The target is a bacterial transcriptional regulator of the Rrf2 family, and the binder is a nanobody.

Target sequence: MFKLSTKGRYAVRAMYEIAKAYPNGVTLEEISASQNISRVYLAQILNRLRQSRLIKSSRGPGGGYVLRKHPDEVSLYEILEPLEGPGCIASCIDPGEGCEDVEECVAYPIWKKIGQYIECLLRQVKLGDLLRVETEKDKKKLVETITAGCC

Starting nanobody: DVQLVESGGGSVQAGGSLRLSCAASGRTDGIFRMAWFRQAPGKEREFVVAIDMDSGSTSYADSVKGRFTISVDNAKDTVYLQMNSLKPEDTAVYYCAALVDEDDDEGYTIYWGLGTQVTVSS

The predicted pose of the binder on its target:
Amino acid sequence: MFKLSTKGRYAVRAMYEIAKAYPNGVTLEEISASQNISRVYLAQILNRLRQSRLIKSSRGPGGGYVLRKHPDEVSLYEILEPLEGPGCIASCIDPGEGCEDVEECVAYPIWKKIGQYIECLLRQVKLGDLLRVETEKDKKKLVETITAGCC
Amino acid sequence: DVQLVESGGGSVQAGGSLRLSCAASGRTDGIFRMAWFRQAPGKEREFVVAIDMDSGSTSYADSVKGRFTISVDNAKDTVYLQMNSLKPEDTAVYYCAALVDEDDDEGYTIYWGLGTQVTVSS
């Protein structure tokens, strides 16, 4: 099945809260409360996002998190790739996995193409786009826009 | 460490202009964001404006949009705040802040200046 992990979904929600505070910081406690994610699980997610250089943390207890770049410069792909890996469809299209069977697999070109389309869609959506969504009409418009950008 | 020195504060009548400067010294190569905050008497410190040093992207508080402009010199060690169309509610101590990368590139520290007083009379 093609689905994001809980970690991936929560990472997007955490990054959304951090982007809302941009250029200022937001605490782990604030994110946990706003998104209803346990502090322990959120800390694991934030550690991975910090290691990927998308966010920075202040030292010490109760430290805050700040978005390293402007929200319009951070795509969903950049958030998800550190957590899900470069291929999110099938392991046979991931670099270094299933490579030796690739030329004999009749379906490999199909999986590769689907993976490329999903990557294109994820790269089209920026955190800034999410911040500008206020209504269901805005959500629909966003989806239509990213679909048009991927050919 | 980074040291920040503000200058350019003073008194002006409503509608006037002031230009604040913030000179950074020390380990300035790690600064990735510079910001101005302000604090009026009896109020909490509030965000005014920030600039990302690598991209030049700026962010302004709604209360100052269109009136205030942040800029930085090419050496990335002096930040300016041009304040136009000043209002009495802009009266505050203005603080410069620098967000500085830690050695591990995952953390940051905020350094603050001592502040400069801006007074806008009606």
């Amino acid at each position: 099945m093609f689905k994001l992990s809980t970690k991936g979904r929560y990472a997007v929600r955490a990054m959304y809260e951090i982007a809302k505070a941009y250029p200022n910081g937001v605490t782990l406690e604030e994110i946990s409360a706003s998104q209803n994610i346990s502090r322990v699980y959120l800390a694991q997610i934030l550690n991975r996002l910090r290691q990927s250089r998308l966010i920075k943390s202040s030292r010490g207890p109760g430290g805050g998190y700040v978005l390293r770049k402007h929200p319009d410069e951070v795509s969903l792909y950049e958030i998800l790739e550190p957590l899900e890996g470069p291929g999110c469809i099938a392991s046979c299209i991931d670099p270094g996995e299933g490579c030796e069977d690739v030329e004999e697999c009749v379906a490999y070109p199909i999986w590769k193409k689907i993976g490329q389309y999903i990557e294109c869609l994820l790269r089209q959506v920026k955190l800034g786009d999410l911040l500008r969504v206020e209504t269901e009409k805005d959500k629909k418009k966003l989806v239509e826009t990213i679909t048009a950008g991927c050919c | 460490d980074v040291q920040l020195v503000e200058s350019g504060g003073g008194s002006v009548q409503a509608g006037g202009s002031l230009r604040l400067s913030c000179a950074a010294s020390g380990r300035t190569d790690g600064i990735f964001r510079m910001a101005w905050f302000r604090q009026a008497p009896g109020k909490e410190r509030e965000f005014v404006v920030a600039i990302d040093m690598d991209s030049g992207s700026t962010s302004y508080a709604d209360s100052v949009k269109g009136r205030f402009t942040i800029s930085v010199d090419n050496a990335k060690d002096t930040v300016y705040l041009q304040m136009n169309s000043l209002k009495p509610e802009d009266t505050a101590v203005y603080y410069c802040a620098a967000l500085v990368d830690e050695d591990d590139d995952e953390g940051y520290t905020i350094y603050w200046g001592l502040g400069t007083q801006v007074t806008v009379s009606s």

The site on the target includes a loop bearing Y22 and P23, strand residues K56, S57 and V66, and several basic neighbours, including R50, R59 and R68. Numbering is sequential along each chain, not by antibody convention. All structures and binding outcomes here are computed, and none has been confirmed by measurement. Each round alters the template, the best design so far.

Q: Binder E106 touches target Q51 and forms a salt bridge with R50, while binder Y108 lies against target K56, S57, S58 and V66. Is E106Y/Y108D predicted to improve on the starting template?

A: No, it is a large step backward. The variant cannot be placed reliably, so its contacts are unknown. Trading a well-packed ring for a small acid may be costly, but neither change is tested alone.

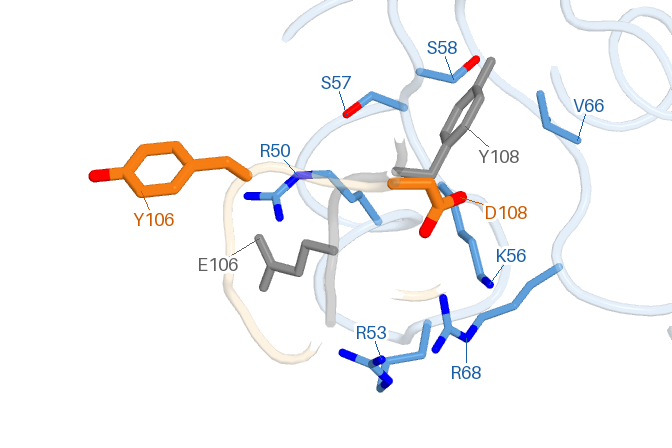
E106Y/Y108D near target R50, K56, S57 and V66, with old side chains gray, new ones orange and target residues blue. These views use one predicted model apiece and draw its polar contacts as dashes; only those that persist from model to model count as bonds in the text.

Q: In CDR2, binder S55 grazes target E73, and binder S59 rests on target P23. Does S55D/S59I help predicted binding, hurt it or leave it alone?

A: It hurts badly. The isoleucine reaches target Y22 as well as P23, but the aspartate sits close to target E73. Repulsion between these acids may contribute, as may the bulkier isoleucine; contacts also shift elsewhere.

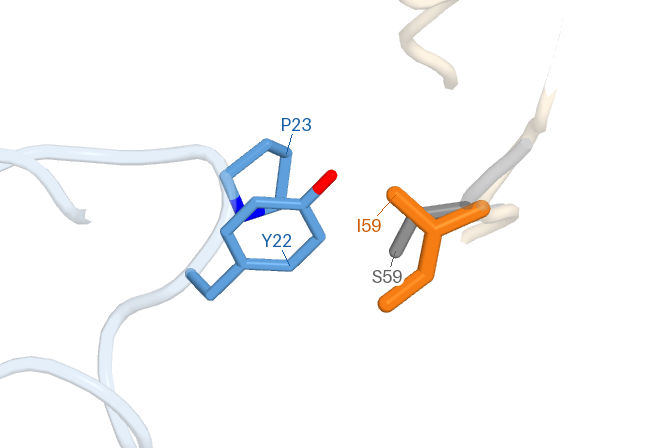
S59I beside target Y22 and P23.

Q: Binder S59 touches target P23, and E102 in CDR3 forms a salt bridge with target R59. Is it true that S59H/E102Y leaves predicted binding unaffected?

A: No, it is expected to drop sharply. The histidine meets target Y22 and P23, and the tyrosine still touches target R59 but cannot pair with its charge. The lost salt bridge is a plausible cause, although a larger residue at binder position 59 may also fit poorly.

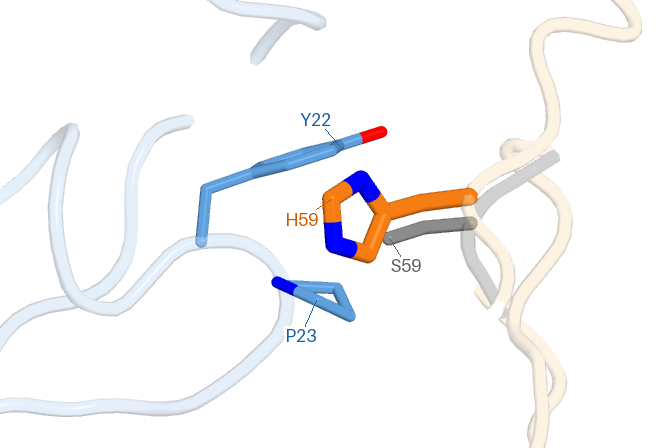
S59H beside target Y22 and P23.

Q: In CDR1, binder F32 leans on target K56 and R68, while binder R33 hydrogen-bonds to the backbone of target P23, L67 and R68. Could F32W/R33Y give a tighter hold?

A: No, the predicted hold is far looser, and no dependable binding arrangement emerges. Tryptophan may be too large here, and tyrosine probably cannot replace arginine's spread of hydrogen-bond donors.

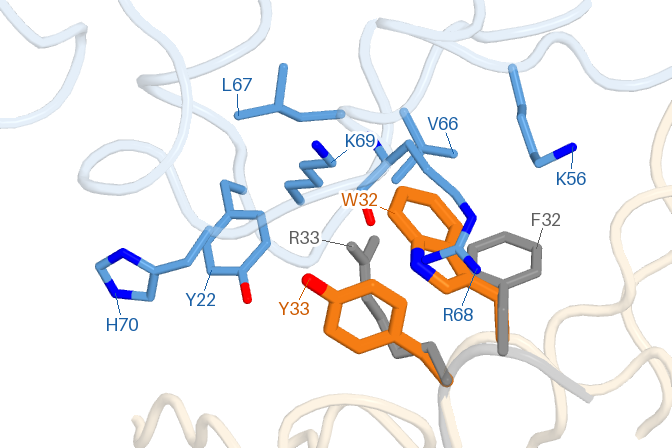
F32W/R33Y laid onto the template's pose, near target Y22, K56, L67 and R68.

Q: Binder G107 brushes target K56 and S57, while binder Y108 covers that strand and target V66. Would G107A/Y108L be expected to raise or lower binding?

A: Lower it, most likely by a lot, so the starting design remains the template. The variant's placement is uncertain. Leucine may be unable to cover the surface that tyrosine's flat ring spans, though the alanine's part cannot be separated.

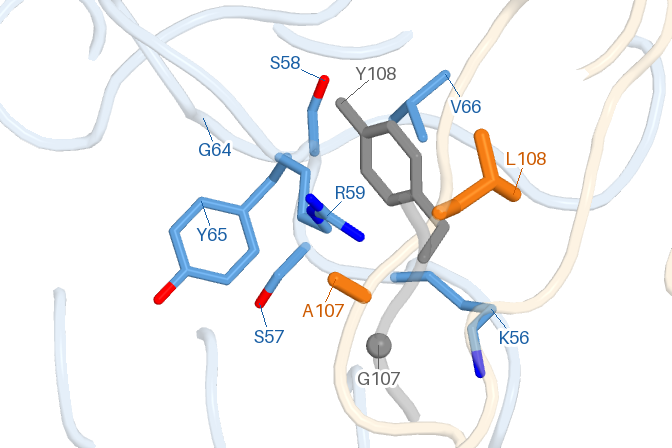
G107A/Y108L near target K56, S57, S58 and V66.

Q: In CDR3, binder D101 forms a salt bridge with target K56, and binder D105 forms one with target R53. Is D101E/D105G predicted to be an improvement?

A: Yes, and both changes enter the template. The glutamate lies against target K56 and pairs with both K56 and R68. The glycine gives up a salt bridge, but its backbone hydrogen-bonds to target R53 while keeping a bond to K56. Longer reach at 101 or greater backbone freedom at 105 could explain the gain.

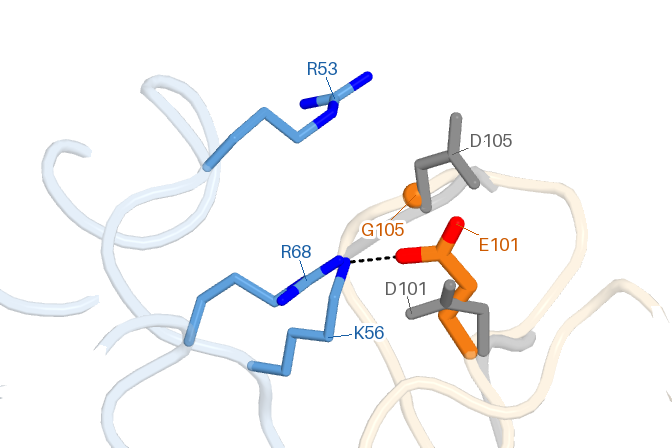
D101E/D105G with target R53, K56 and R68.

Q: Binder L99 only skims target V66, as binder G107 does target K56 and S57. How does L99W/G107T rate: helpful, harmful or neutral?

A: It is predicted to help, and the pair is carried forward. The tryptophan spans target P23 and V66 and hydrogen-bonds to the P23 backbone, while the threonine meets target R59. Filling these loosely occupied spots probably outweighs a rearrangement at binder R33, which loses its backbone partners at target P23 and R68 but gains a bond to Y22.

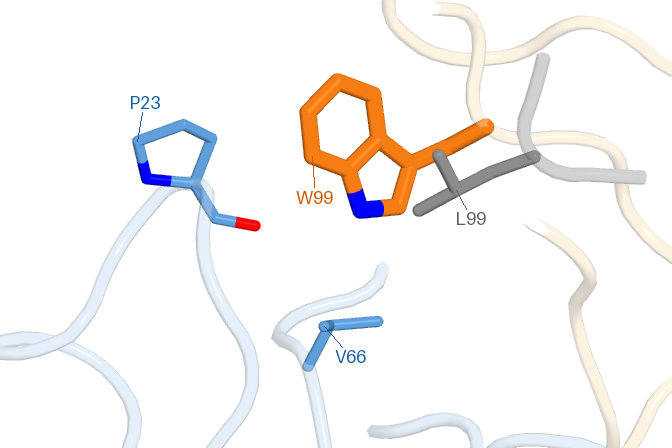
L99W with target P23 and V66.

Q: Binder S57 touches target H70 and hydrogen-bonds to E73, whereas binder D103 has no lasting contact. Is predicted binding unaffected by S57R/D103P?

A: Yes, essentially, and the template stays. The arginine lies along target H70, D72 and E73 and forms a salt bridge with E73; the proline stays out of contact. The new charge pair may only repay the cost of immobilizing a long side chain and stripping its water.

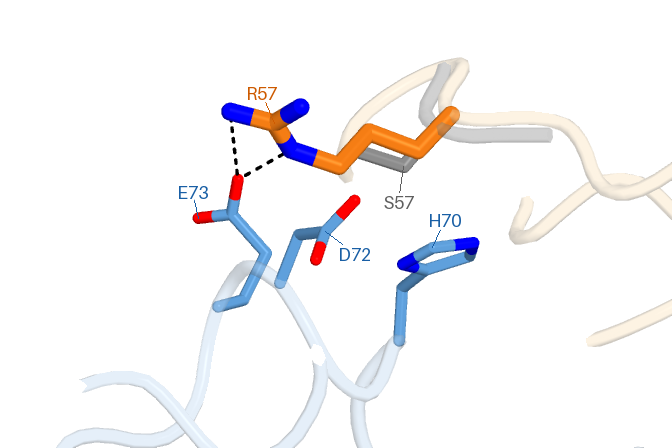
Binder S57R near target H70, D72 and E73.

Q: Binder F32 rests against target K56 and R68, and the backbone of binder T58 hydrogen-bonds to target H70. Could F32H/T58I tighten the hold?

A: No, a much looser hold is predicted, with no trustworthy structure to explain it. A smaller, polar histidine may sit less well against the carbon chains of lysine and arginine, but the isoleucine could share the blame.

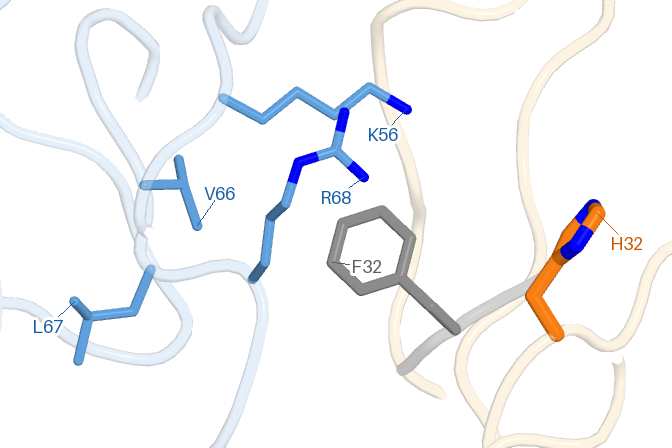
F32H near target K56, V66, L67 and R68.

Q: Binder S57 and T58 hydrogen-bond to target E73 and H70, respectively. Should S57R/T58K raise or lower predicted binding?

A: Neither; it stays about level, and the pair is not kept. The arginine again pairs with target E73, but the lysine hardly reaches H70, and binder F32 loses touch with target K56. Gains and losses may cancel.

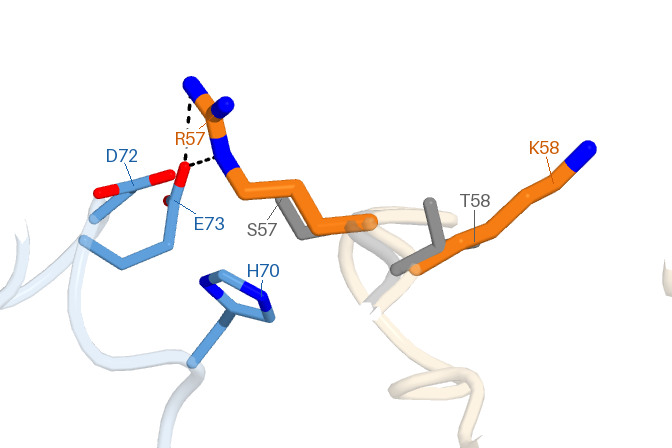
Binder S57R/T58K near target H70, D72 and E73.

Q: Binder G30 in CDR1 makes no regular contact, and binder T58 bonds to target H70 through its backbone. Is G30S/T58K predicted to beat the template?

A: No, they are roughly equal, and the template stands. The serine finds no steady partner, and this time the lysine retains the bond to target H70. A contact made through the backbone probably leaves some freedom in the choice of side chain.

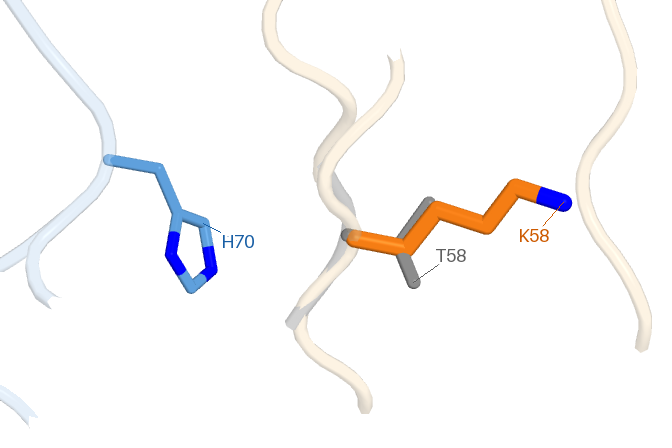
T58K beside target H70.

Q: Binder E106 pairs with target R50, and binder T107 touches target R59. Is E106L/T107S expected to help, hurt or be neutral?

A: Neutral, so it is not adopted. The leucine loses the salt bridge but lies against target R50, Q51 and R53 and keeps the backbone bond to target S57. The serine still reaches target R59. Broader packing may compensate for the missing charge.

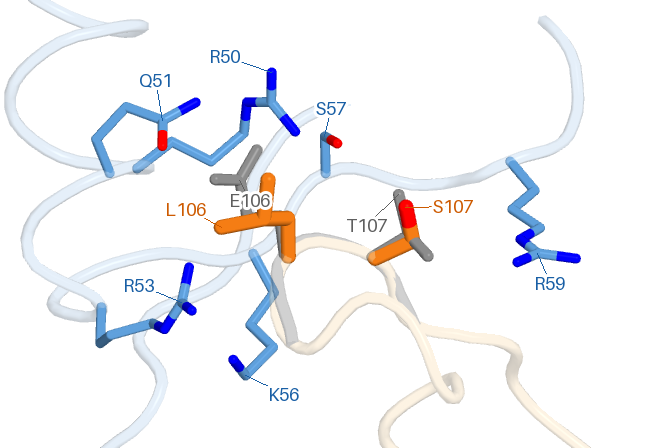
E106L/T107S near target R50, Q51, R53 and R59.

Q: Starting from those same contacts with target R50 and R59, is it true that E106L/T107G leaves predicted binding as it is?

A: Yes, more or less, and the template is retained. The leucine sits as in the previous round, while the glycine merely grazes target K56 and S57. Binder E102 and Y108 also lose some contact with target R59. This suggests that threonine at 107 is dispensable, at least beside leucine.

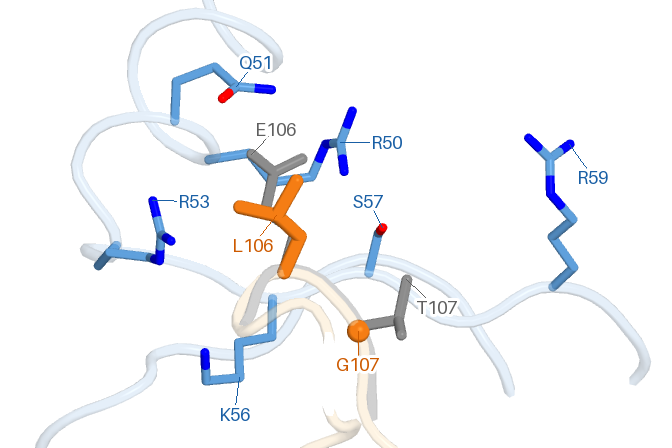
E106L/T107G near target R50, K56, S57 and R59.

Q: Binder E101 pairs with target K56 and R68, and binder E106 with target R50. Would shortening both, as E101D/E106D, be expected to raise or lower binding?

A: Most likely neither, and the glutamates stay. Binder D101 reaches both of the same partners, and D106 pairs with target R53 as well as R50. Acid length seems to matter little here, hinting, without proof, that D105G contributed to the earlier gain.

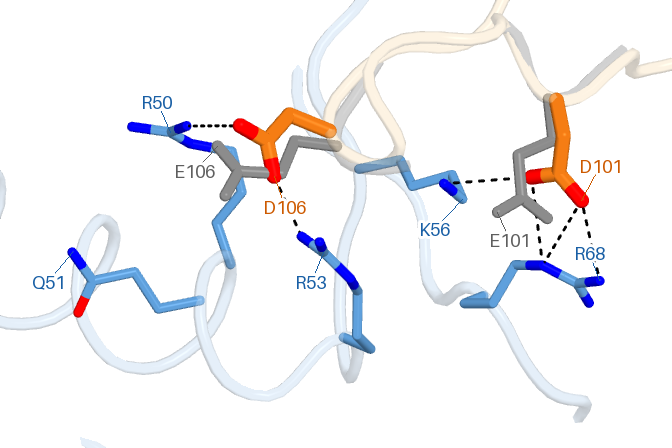
E101D/E106D with target R50, R53, K56 and R68.

Q: Binder D52 in CDR2 hydrogen-bonds to target Y22 and the H70 backbone, while binder E101 bridges target K56 and R68. Could D52H/E101L strengthen the hold?

A: No, it is predicted to weaken greatly, and the variant has no convincing placement. Leucine cannot form salt bridges, and histidine may disrupt the aspartate's hydrogen bonds; either could account for the loss.

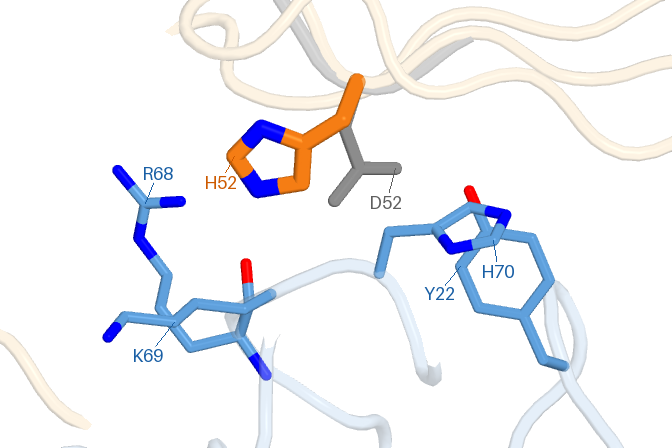
D52H laid onto the template's pose, near target Y22, R68, K69 and H70.

The best design overall carries L99W/D101E/D105G/G107T, all in CDR3. It is predicted to bind far better than the start, with a confidently modelled interface.

Final sequence: DVQLVESGGGSVQAGGSLRLSCAASGRTDGIFRMAWFRQAPGKEREFVVAIDMDSGSTSYADSVKGRFTISVDNAKDTVYLQMNSLKPEDTAVYYCAAWVEEDDGETYTIYWGLGTQVTVSS

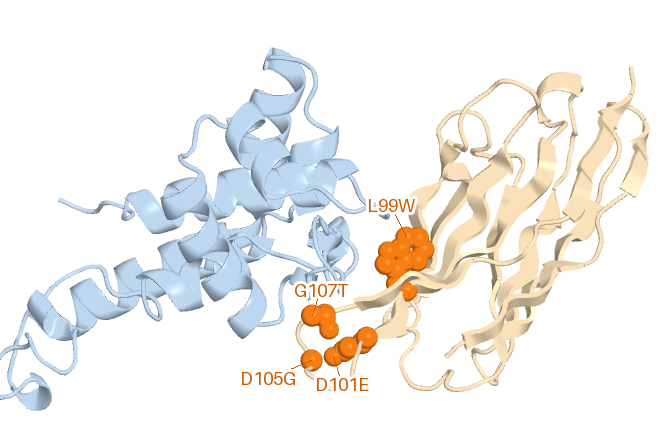
The final complex, with the target pale blue, the binder pale orange and side chains that differ from the start as orange spheres.

Against this target, the predictions favor aromatic packing surrounded by acids. Binder Y108 lies along target K56 to S58 and on V66, binder W99 spans target P23 and V66, and binder F32 rests on target K56 and R68. Binder D54, E101, E102 and E106 meet the target's basic side chains, while binder R33 and D52 hydrogen-bond to target Y22 and nearby backbone. Glycine at binder 105 contacts the target through its own backbone.

In the combinations tried, binder 101 accepts either acid, 106 an acid or leucine, 107 threonine, serine or glycine, 57 arginine and 58 lysine. The predictions disfavor variants that replace binder F32, R33, D52 or Y108, remove the charge at 101 or 102, enlarge S59, or put an acid at 55 beside target E73. Each of these cautions comes from paired changes, so the individual costs remain uncertain.